The surface this nanobody covers lies on an unannotated bacterial protein, where a β-strand runs beside an α-helix. Nonpolar side chains sit between the two, bordered by polar and charged ones.

Target sequence: MSELDITVKDVSGAQRQEVTVPGNAAALKIIAALVNQMNLPVNSPDNTPMSYKFHHEETGRQIKDEMTLLEAGVSNGDSLRLVPEIVAG

Starting nanobody: QVQLAESGGGLVQAGGSLRLSCAASGRTSRITEMGWFRQAPGKERDFVAGIIISSGSTYYADSVKGRFTITRDNYKNTLYLQMDSLKPEDTAVYYCKGLPAFPLPDVYIYVWGQGTLVTVSS

Predicted complex (target, then binder):
């Protein structure tokens, strides 16, 4: 089983949750599940839609939505930050 | 929102007993699997015991078999770990782990509690 034990943080780092996720699922699917599970806002305070991206703290890189976490080089114990992005209109 | 909260940790003499609790709250009405893990200082997080909610099937690490018992209170949505005949090597932070149902069938994400410390003195 290609499971990964990671810490997921919100953009500020103040909210964090330890989770185990499938390392061979696309990042987009994992992000969608985490946004729902952590009840993260999907609109900015001015009602602009947002999407979330994983930022891999250990490498400083953003993970592309279509990549798996294993493909992106995520290891057990790593931290991923969910960073909101404004959806371009 | 899924939250797991462990309690019941503390200091106990070798040979003693403790019961740990893991209360599940929030949108947790459908938890399919739960379990206990532990991490001693400087060591990796190790499996202790698990339960499949639908079947009631339980599983134990060899190091705790016969001494620890995992149970669940379906009414309270609470997982317990009864720890008997405790040894100093059982000293660790104990974590509860759960698998909530997700709307995405191909994605399984396990949630961890923040842990409860168990110290077993000789």

The strand includes target residues Gln17 to Pro22, and the helix includes Lys29 to Met38. Numbering is sequential along each chain and follows no antibody scheme. All structures and effects here come from computation, with none measured by experiment. Each variant is compared with the parent, the best design so far, and every edit is in the nanobody.

## Variant 1: Y110L

Leucine replaces Tyr110 in CDR3. The starting nanobody cannot be placed reliably on the target, so its contacts are unknown. The edit is computed to be unfavorable, and the placement stays uncertain.

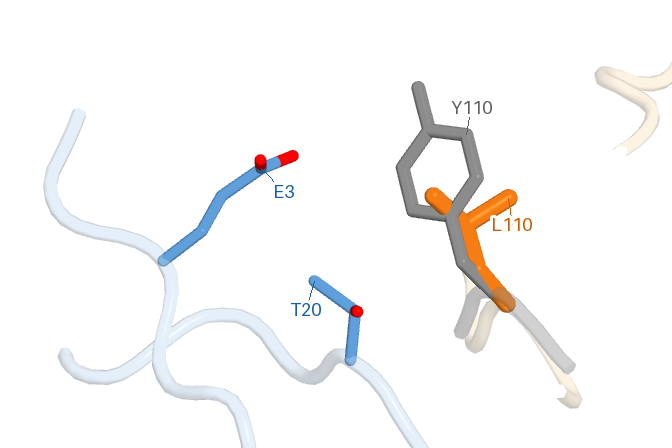
Y110L near target Glu3 and Thr20, with the old side chain gray, the new one orange and target residues blue. Dashes in these pictures mark polar contacts in a single prediction; a bond that most other predictions lack is treated as absent in the text.

## Variant 2: R27W, Y108F, Y110T

Arg27 in CDR1 becomes tryptophan, Tyr108 loses its hydroxyl, and Tyr110 shrinks to threonine. The combination is computed to be unfavorable. No dependable pose emerges to explain why.

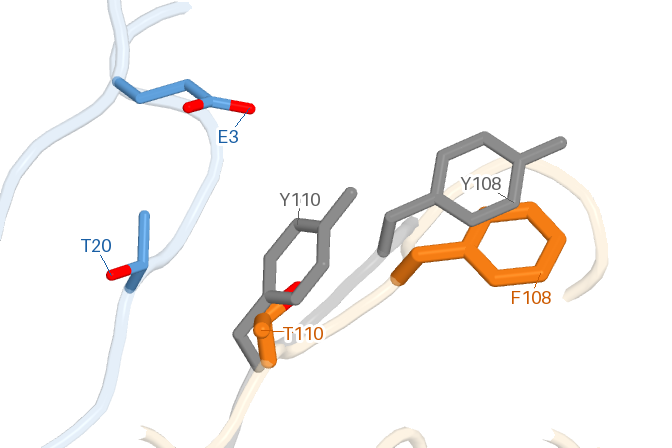
Y110T and Y108F with target Glu3 and Thr20.

## Variant 3: Y110D

A short, acidic side chain takes the place of Tyr110. This is computed to be unfavorable, with the interface still undefined.

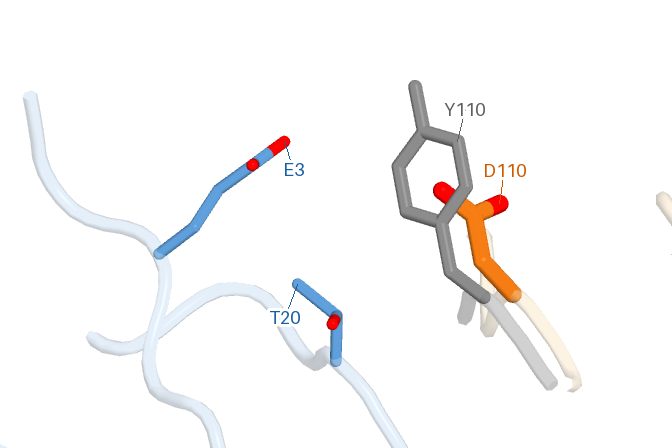
Y110D with target Glu3 and Thr20.

## Variant 4: Y110N

Asparagine offers roughly aspartate's shape without the charge. Its computed effect is also unfavorable and the pose unresolved, so charge alone seems not to explain the previous result.

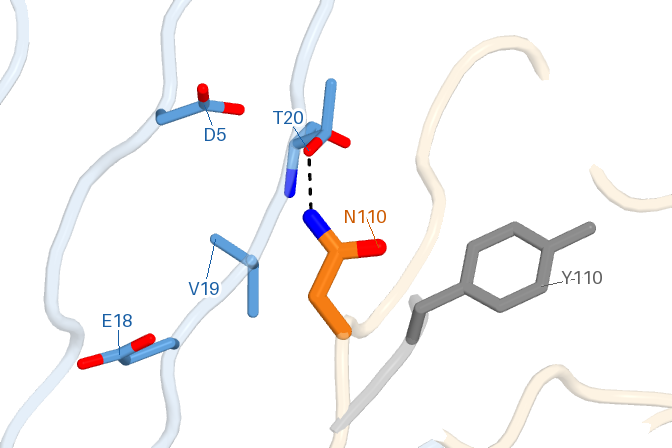
Y110N, with the old binder laid onto the new pose, near target Asp5, Glu18, Val19 and Thr20.

## Variant 5: M34E, Y108E, Y110D

Acidic residues replace the nanobody's Met34, Tyr108 and Tyr110. Together they are computed to be unfavorable, and there are no trustworthy contacts to interpret.

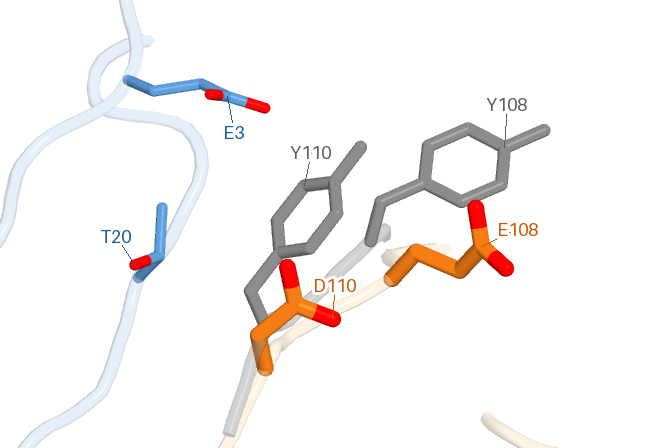
Y110D and Y108E with target Glu3 and Thr20.

## Variant 6: V111L

Val111, at the end of CDR3, grows by one carbon. The edit is computed to be favorable, and this variant becomes the parent. A well-defined pose appears, with Leu111 resting against target Gln17 and Gln37. Leucine's longer reach probably lets it span the gap between strand and helix.

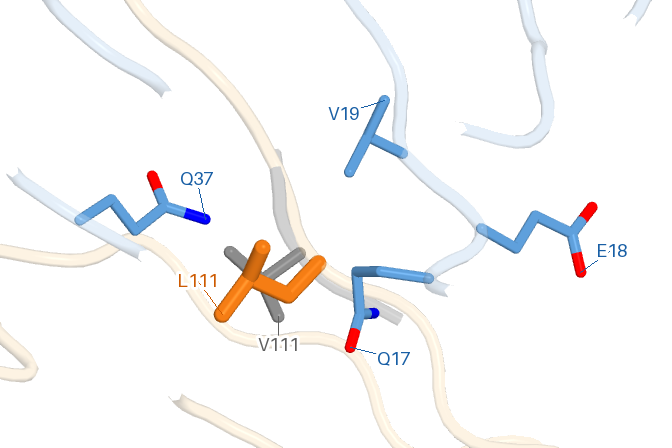
V111L with target Gln17, Glu18, Val19 and Gln37.

## Variant 7: P105V, Y110D, L111V

Pro105 has no consistent target contact. Tyr110 lies against target Thr20 and shares a backbone hydrogen bond with it, while Leu111 touches Gln17 and Gln37. Changing all three is computed to be strongly unfavorable. The pose becomes uncertain again, plausibly in part because the helpful leucine is gone.

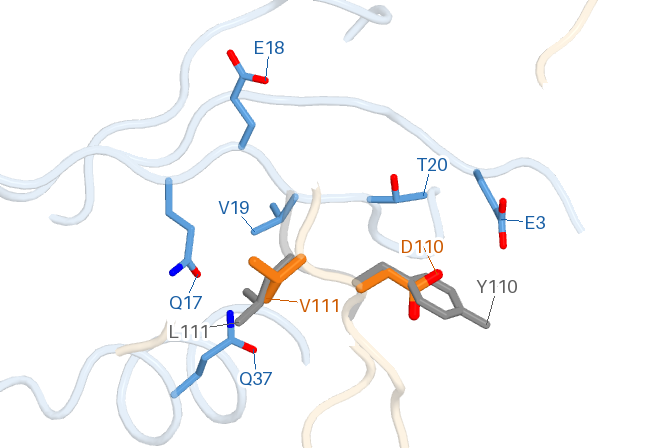
Y110D and L111V with target Glu3, Gln17, Glu18, Val19, Thr20 and Gln37.

## Variant 8: P105V

Here only Pro105, which makes no lasting contact, changes to valine. The computed effect is favorable, and the edit is carried forward. Val105 and its neighbor Asp106 now lean on target Lys29, and the nanobody's Gln1 meets target Met38. Removing proline's ring may let the loop settle toward the helix.

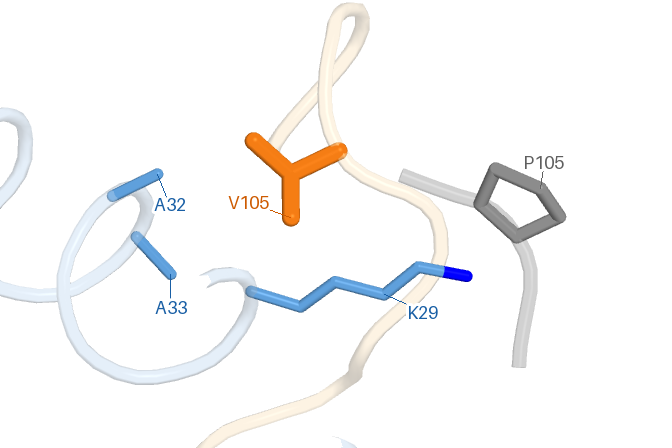
P105V, with the old binder laid onto the new pose, near target Lys29, Ala32 and Ala33.

## Variant 9: D106E, Y110S, L111P

Asp106 forms a salt bridge with target Lys29, Tyr110 meets Thr20, and Leu111 sits between Gln17 and Gln37. Their joint replacement is computed to be highly unfavorable, leaving no reliable pose. Proline may distort the backbone beside the target strand, though any of the edits could be responsible.

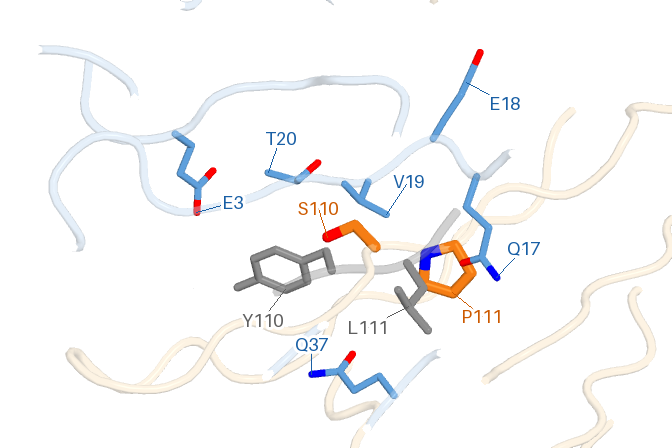
Y110S and L111P with target Glu3, Gln17, Glu18, Val19, Thr20 and Gln37.

## Variant 10: Y110D

Aspartate alone replaces the tyrosine lying against target Thr20. This is computed to be strongly unfavorable, and the placement becomes unclear. The present parent may depend on the ring's contact, or tolerate a negative charge near target Glu3 poorly.

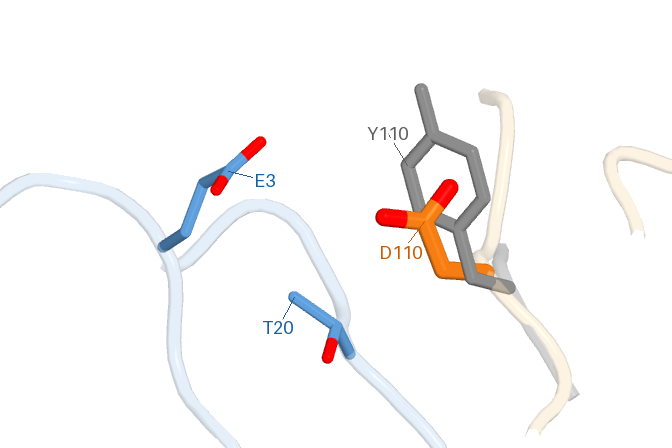
Y110D with target Glu3 and Thr20.

## Variant 11: R27T, V105L, L111T

Arg27 hydrogen-bonds to target Asn36 and touches Asn39, Val105 meets Lys29, and Leu111 contacts Gln17 and Gln37. The three edits are computed to be very unfavorable, and the defined pose is lost. Both threonines shorten side chains that reach the target, but their separate effects are unknown.

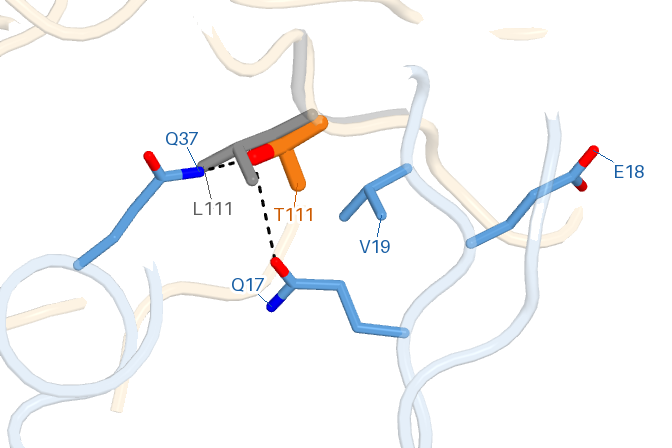
L111T with target Gln17, Glu18, Val19 and Gln37.

## Variant 12: L99R, V107W, Y110D

Leu99 has no regular target partner, Val107 touches target Pro22 and Lys29, and Tyr110 lies on Thr20. This set is computed to be favorable, and all three edits enter the parent.

Trp107 spreads across target Pro22, Ala25, Lys29, Ile30 and Ala33. Asp110 keeps the backbone bond to Thr20, though it sits near the like-charged Glu3, and Arg99 finds no steady partner. Arg27 gains a hydrogen bond to the backbone of target Asn36. In exchange, Val105 and Asp106 stop resting on Lys29, and the nanobody's Arg45 loses its salt bridge to target Glu18. Tryptophan's broad ring suits this largely nonpolar patch, but the variant cannot assign credit to any one edit.

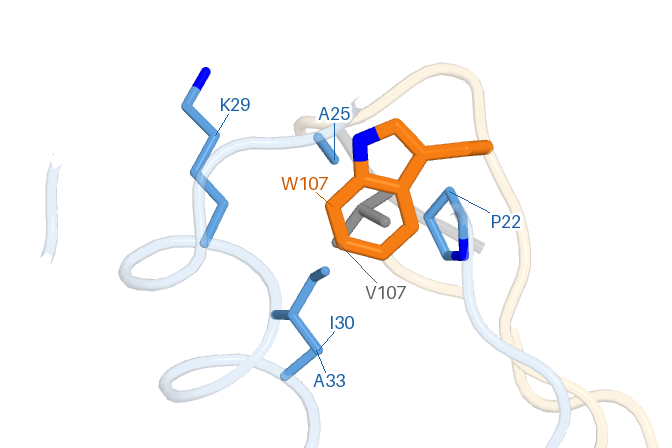
V107W with target Pro22, Ala25, Lys29, Ile30 and Ala33.

## Variant 13: W107E

Glutamate replaces the ring covering the target patch from Pro22 to Ala33. The edit is computed to be strongly unfavorable. Glu107 still reaches Pro22 and Ala25 but leaves Lys29, Ile30 and Ala33. The nanobody's Pro100 also loses target Gln37, while Val2 gains a backbone hydrogen bond to it. Despite the nearby lysine, the patch appears to need nonpolar coverage more than a negative charge.

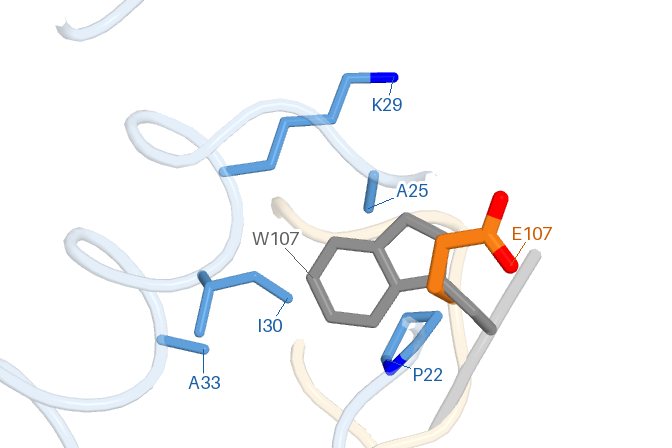
W107E with target Pro22, Ala25, Lys29, Ile30 and Ala33.

## Variant 14: D110G

Asp110, bonded through its backbone to target Thr20 and close to Glu3, loses its side chain. The computed outcome is very unfavorable, with no settled pose. Glycine removes the apparent repulsion, but its flexibility may loosen the pairing with the target strand.

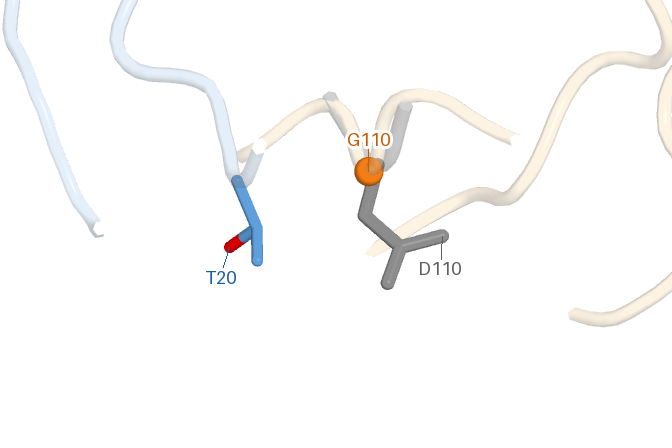
D110G with target Thr20.

## Variant 15: R30T, Y108V, D110P

Arg30 hydrogen-bonds to target Asn36, Tyr108 only grazes Thr20 and Pro22, and Asp110 pairs with the Thr20 backbone. Replacing them is computed to be highly unfavorable, and the pose is no longer dependable. Proline has no backbone NH to donate, which could disrupt strand pairing, although the other edits may contribute.

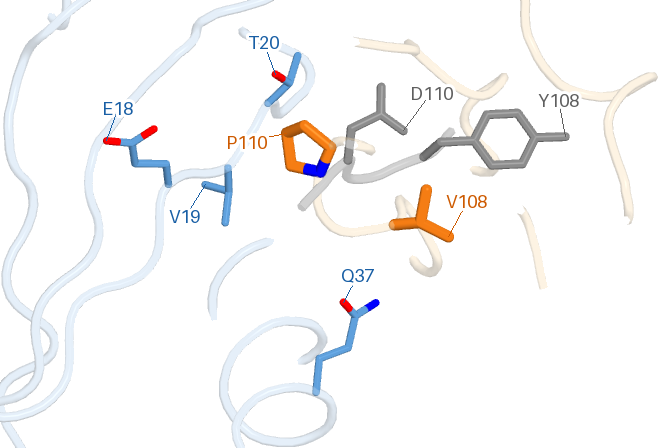
D110P and Y108V with target Glu18, Val19, Thr20 and Gln37.

## Variant 16: D110Y

The original tyrosine returns in place of the aspartate near target Glu3 and Thr20. This reversal is computed to be strongly unfavorable. Yet Tyr110 keeps the backbone bond and lies against Thr20, and Arg27 gains a hydrogen bond to target Asn39, so the contacts do not explain the result. The preference seen in variant 10 has flipped, suggesting that position 110 depends on the accompanying Arg99, Trp107 or both.

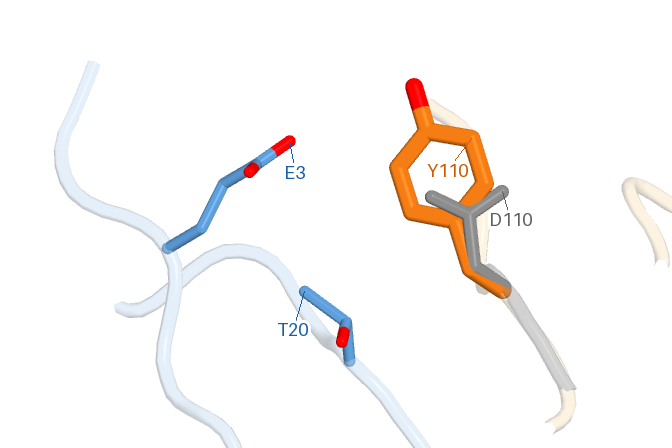
D110Y with target Glu3 and Thr20.

## Variant 17: F102L, Y108M, L111V

Phe102 rests on target Ala33 and Gln37, Tyr108 brushes Thr20 and Pro22, and Leu111 meets Gln17 and Gln37. Together these edits are computed to be very unfavorable, and the placement turns uncertain. That fits the earlier preference for leucine over valine at 111, without isolating it.

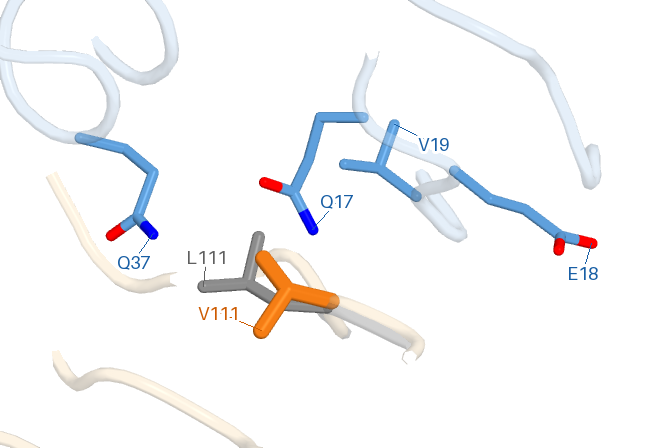
L111V with target Gln17, Glu18, Val19 and Gln37.

## Variant 18: F102V

Valine replaces the ring that contacts target Ala33 and Gln37. The edit is computed to be roughly neutral, and the parent stays. Val102 retains only Ala33. Arg27 gains contact with target Asn36, while Gln1, Trp107 and Ile109 lose theirs with target Met38, Ala33 and Val19, respectively. An aromatic ring seems dispensable at 102.

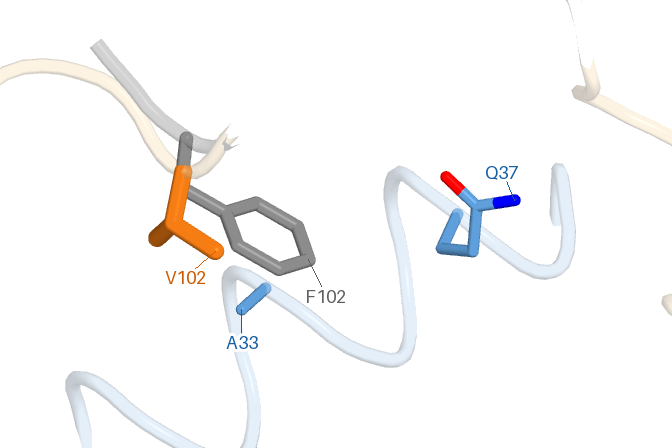
F102V with target Ala33 and Gln37.

## Variant 19: D110F

Phenylalanine replaces Asp110 beside target Glu3 and Thr20. The change is computed to be strongly unfavorable. Phe110 keeps the backbone bond and touches Thr20. The Arg45 salt bridge to target Glu18 returns, and Ser29 hydrogen-bonds to target Gln37. However, Arg27 loses its bond to the target's Asn36 backbone, Arg30 its bond to Asn36, and Gln1 its contact with Met38. The ring may shift the nanobody, but tyrosine fares badly without these losses, so they are at most a partial explanation.

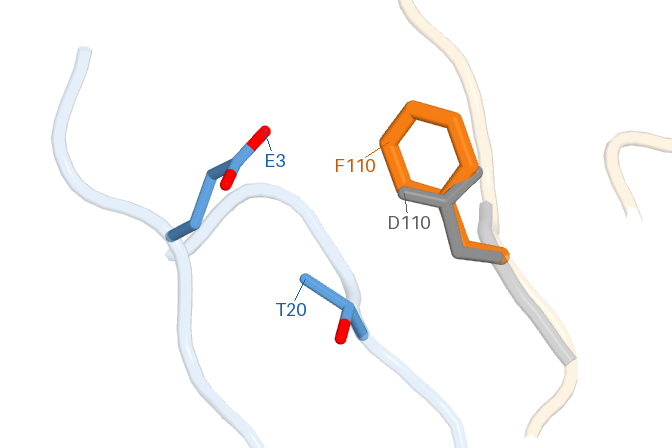
D110F with target Glu3 and Thr20.

## What the predictions favor

The best design is variant 12, which carries L99R, P105V, V107W, Y110D and V111L. It is computed to be far more favorable than the start and has a well-defined predicted interface.

Final nanobody: QVQLAESGGGLVQAGGSLRLSCAASGRTSRITEMGWFRQAPGKERDFVAGIIISSGSTYYADSVKGRFTITRDNYKNTLYLQMDSLKPEDTAVYYCKGRPAFPLVDWYIDLWGQGTLVTVSS

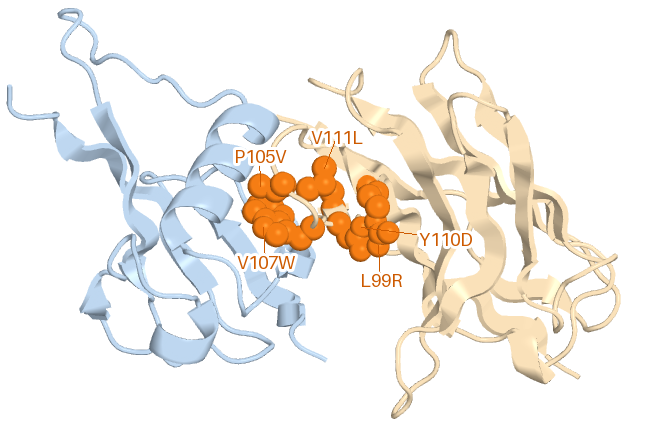
The final complex, with the target pale blue, the nanobody pale orange and side chains that differ from the start as orange spheres.

The predictions favor a CDR3 that pairs with the target strand while laying nonpolar side chains against the helix. The backbones of Asp110 and framework Trp112 bond to target Thr20 and Glu18, respectively, and Ile109 sits against target Val19, Val21 and Leu34. The clearest side-chain preferences are leucine at 111, reaching target Gln17 and Gln37, and a broad nonpolar ring at 107, covering the patch around target Pro22 and Ile30. Arg27 and Arg30 supply hydrogen bonds to target Asn36, though neither is edited alone. Position 102 accepts phenylalanine or valine, and valine at 105 helps when introduced, although its contact later fades.

The predictions argue against shortening Leu111, putting glutamate at 107, or placing glycine, and probably proline, in the strand-pairing segment. Position 110 must be judged with the rest of the loop: tyrosine is preferred before Arg99 and Trp107 arrive, and aspartate is preferred over either aromatic residue tried afterward.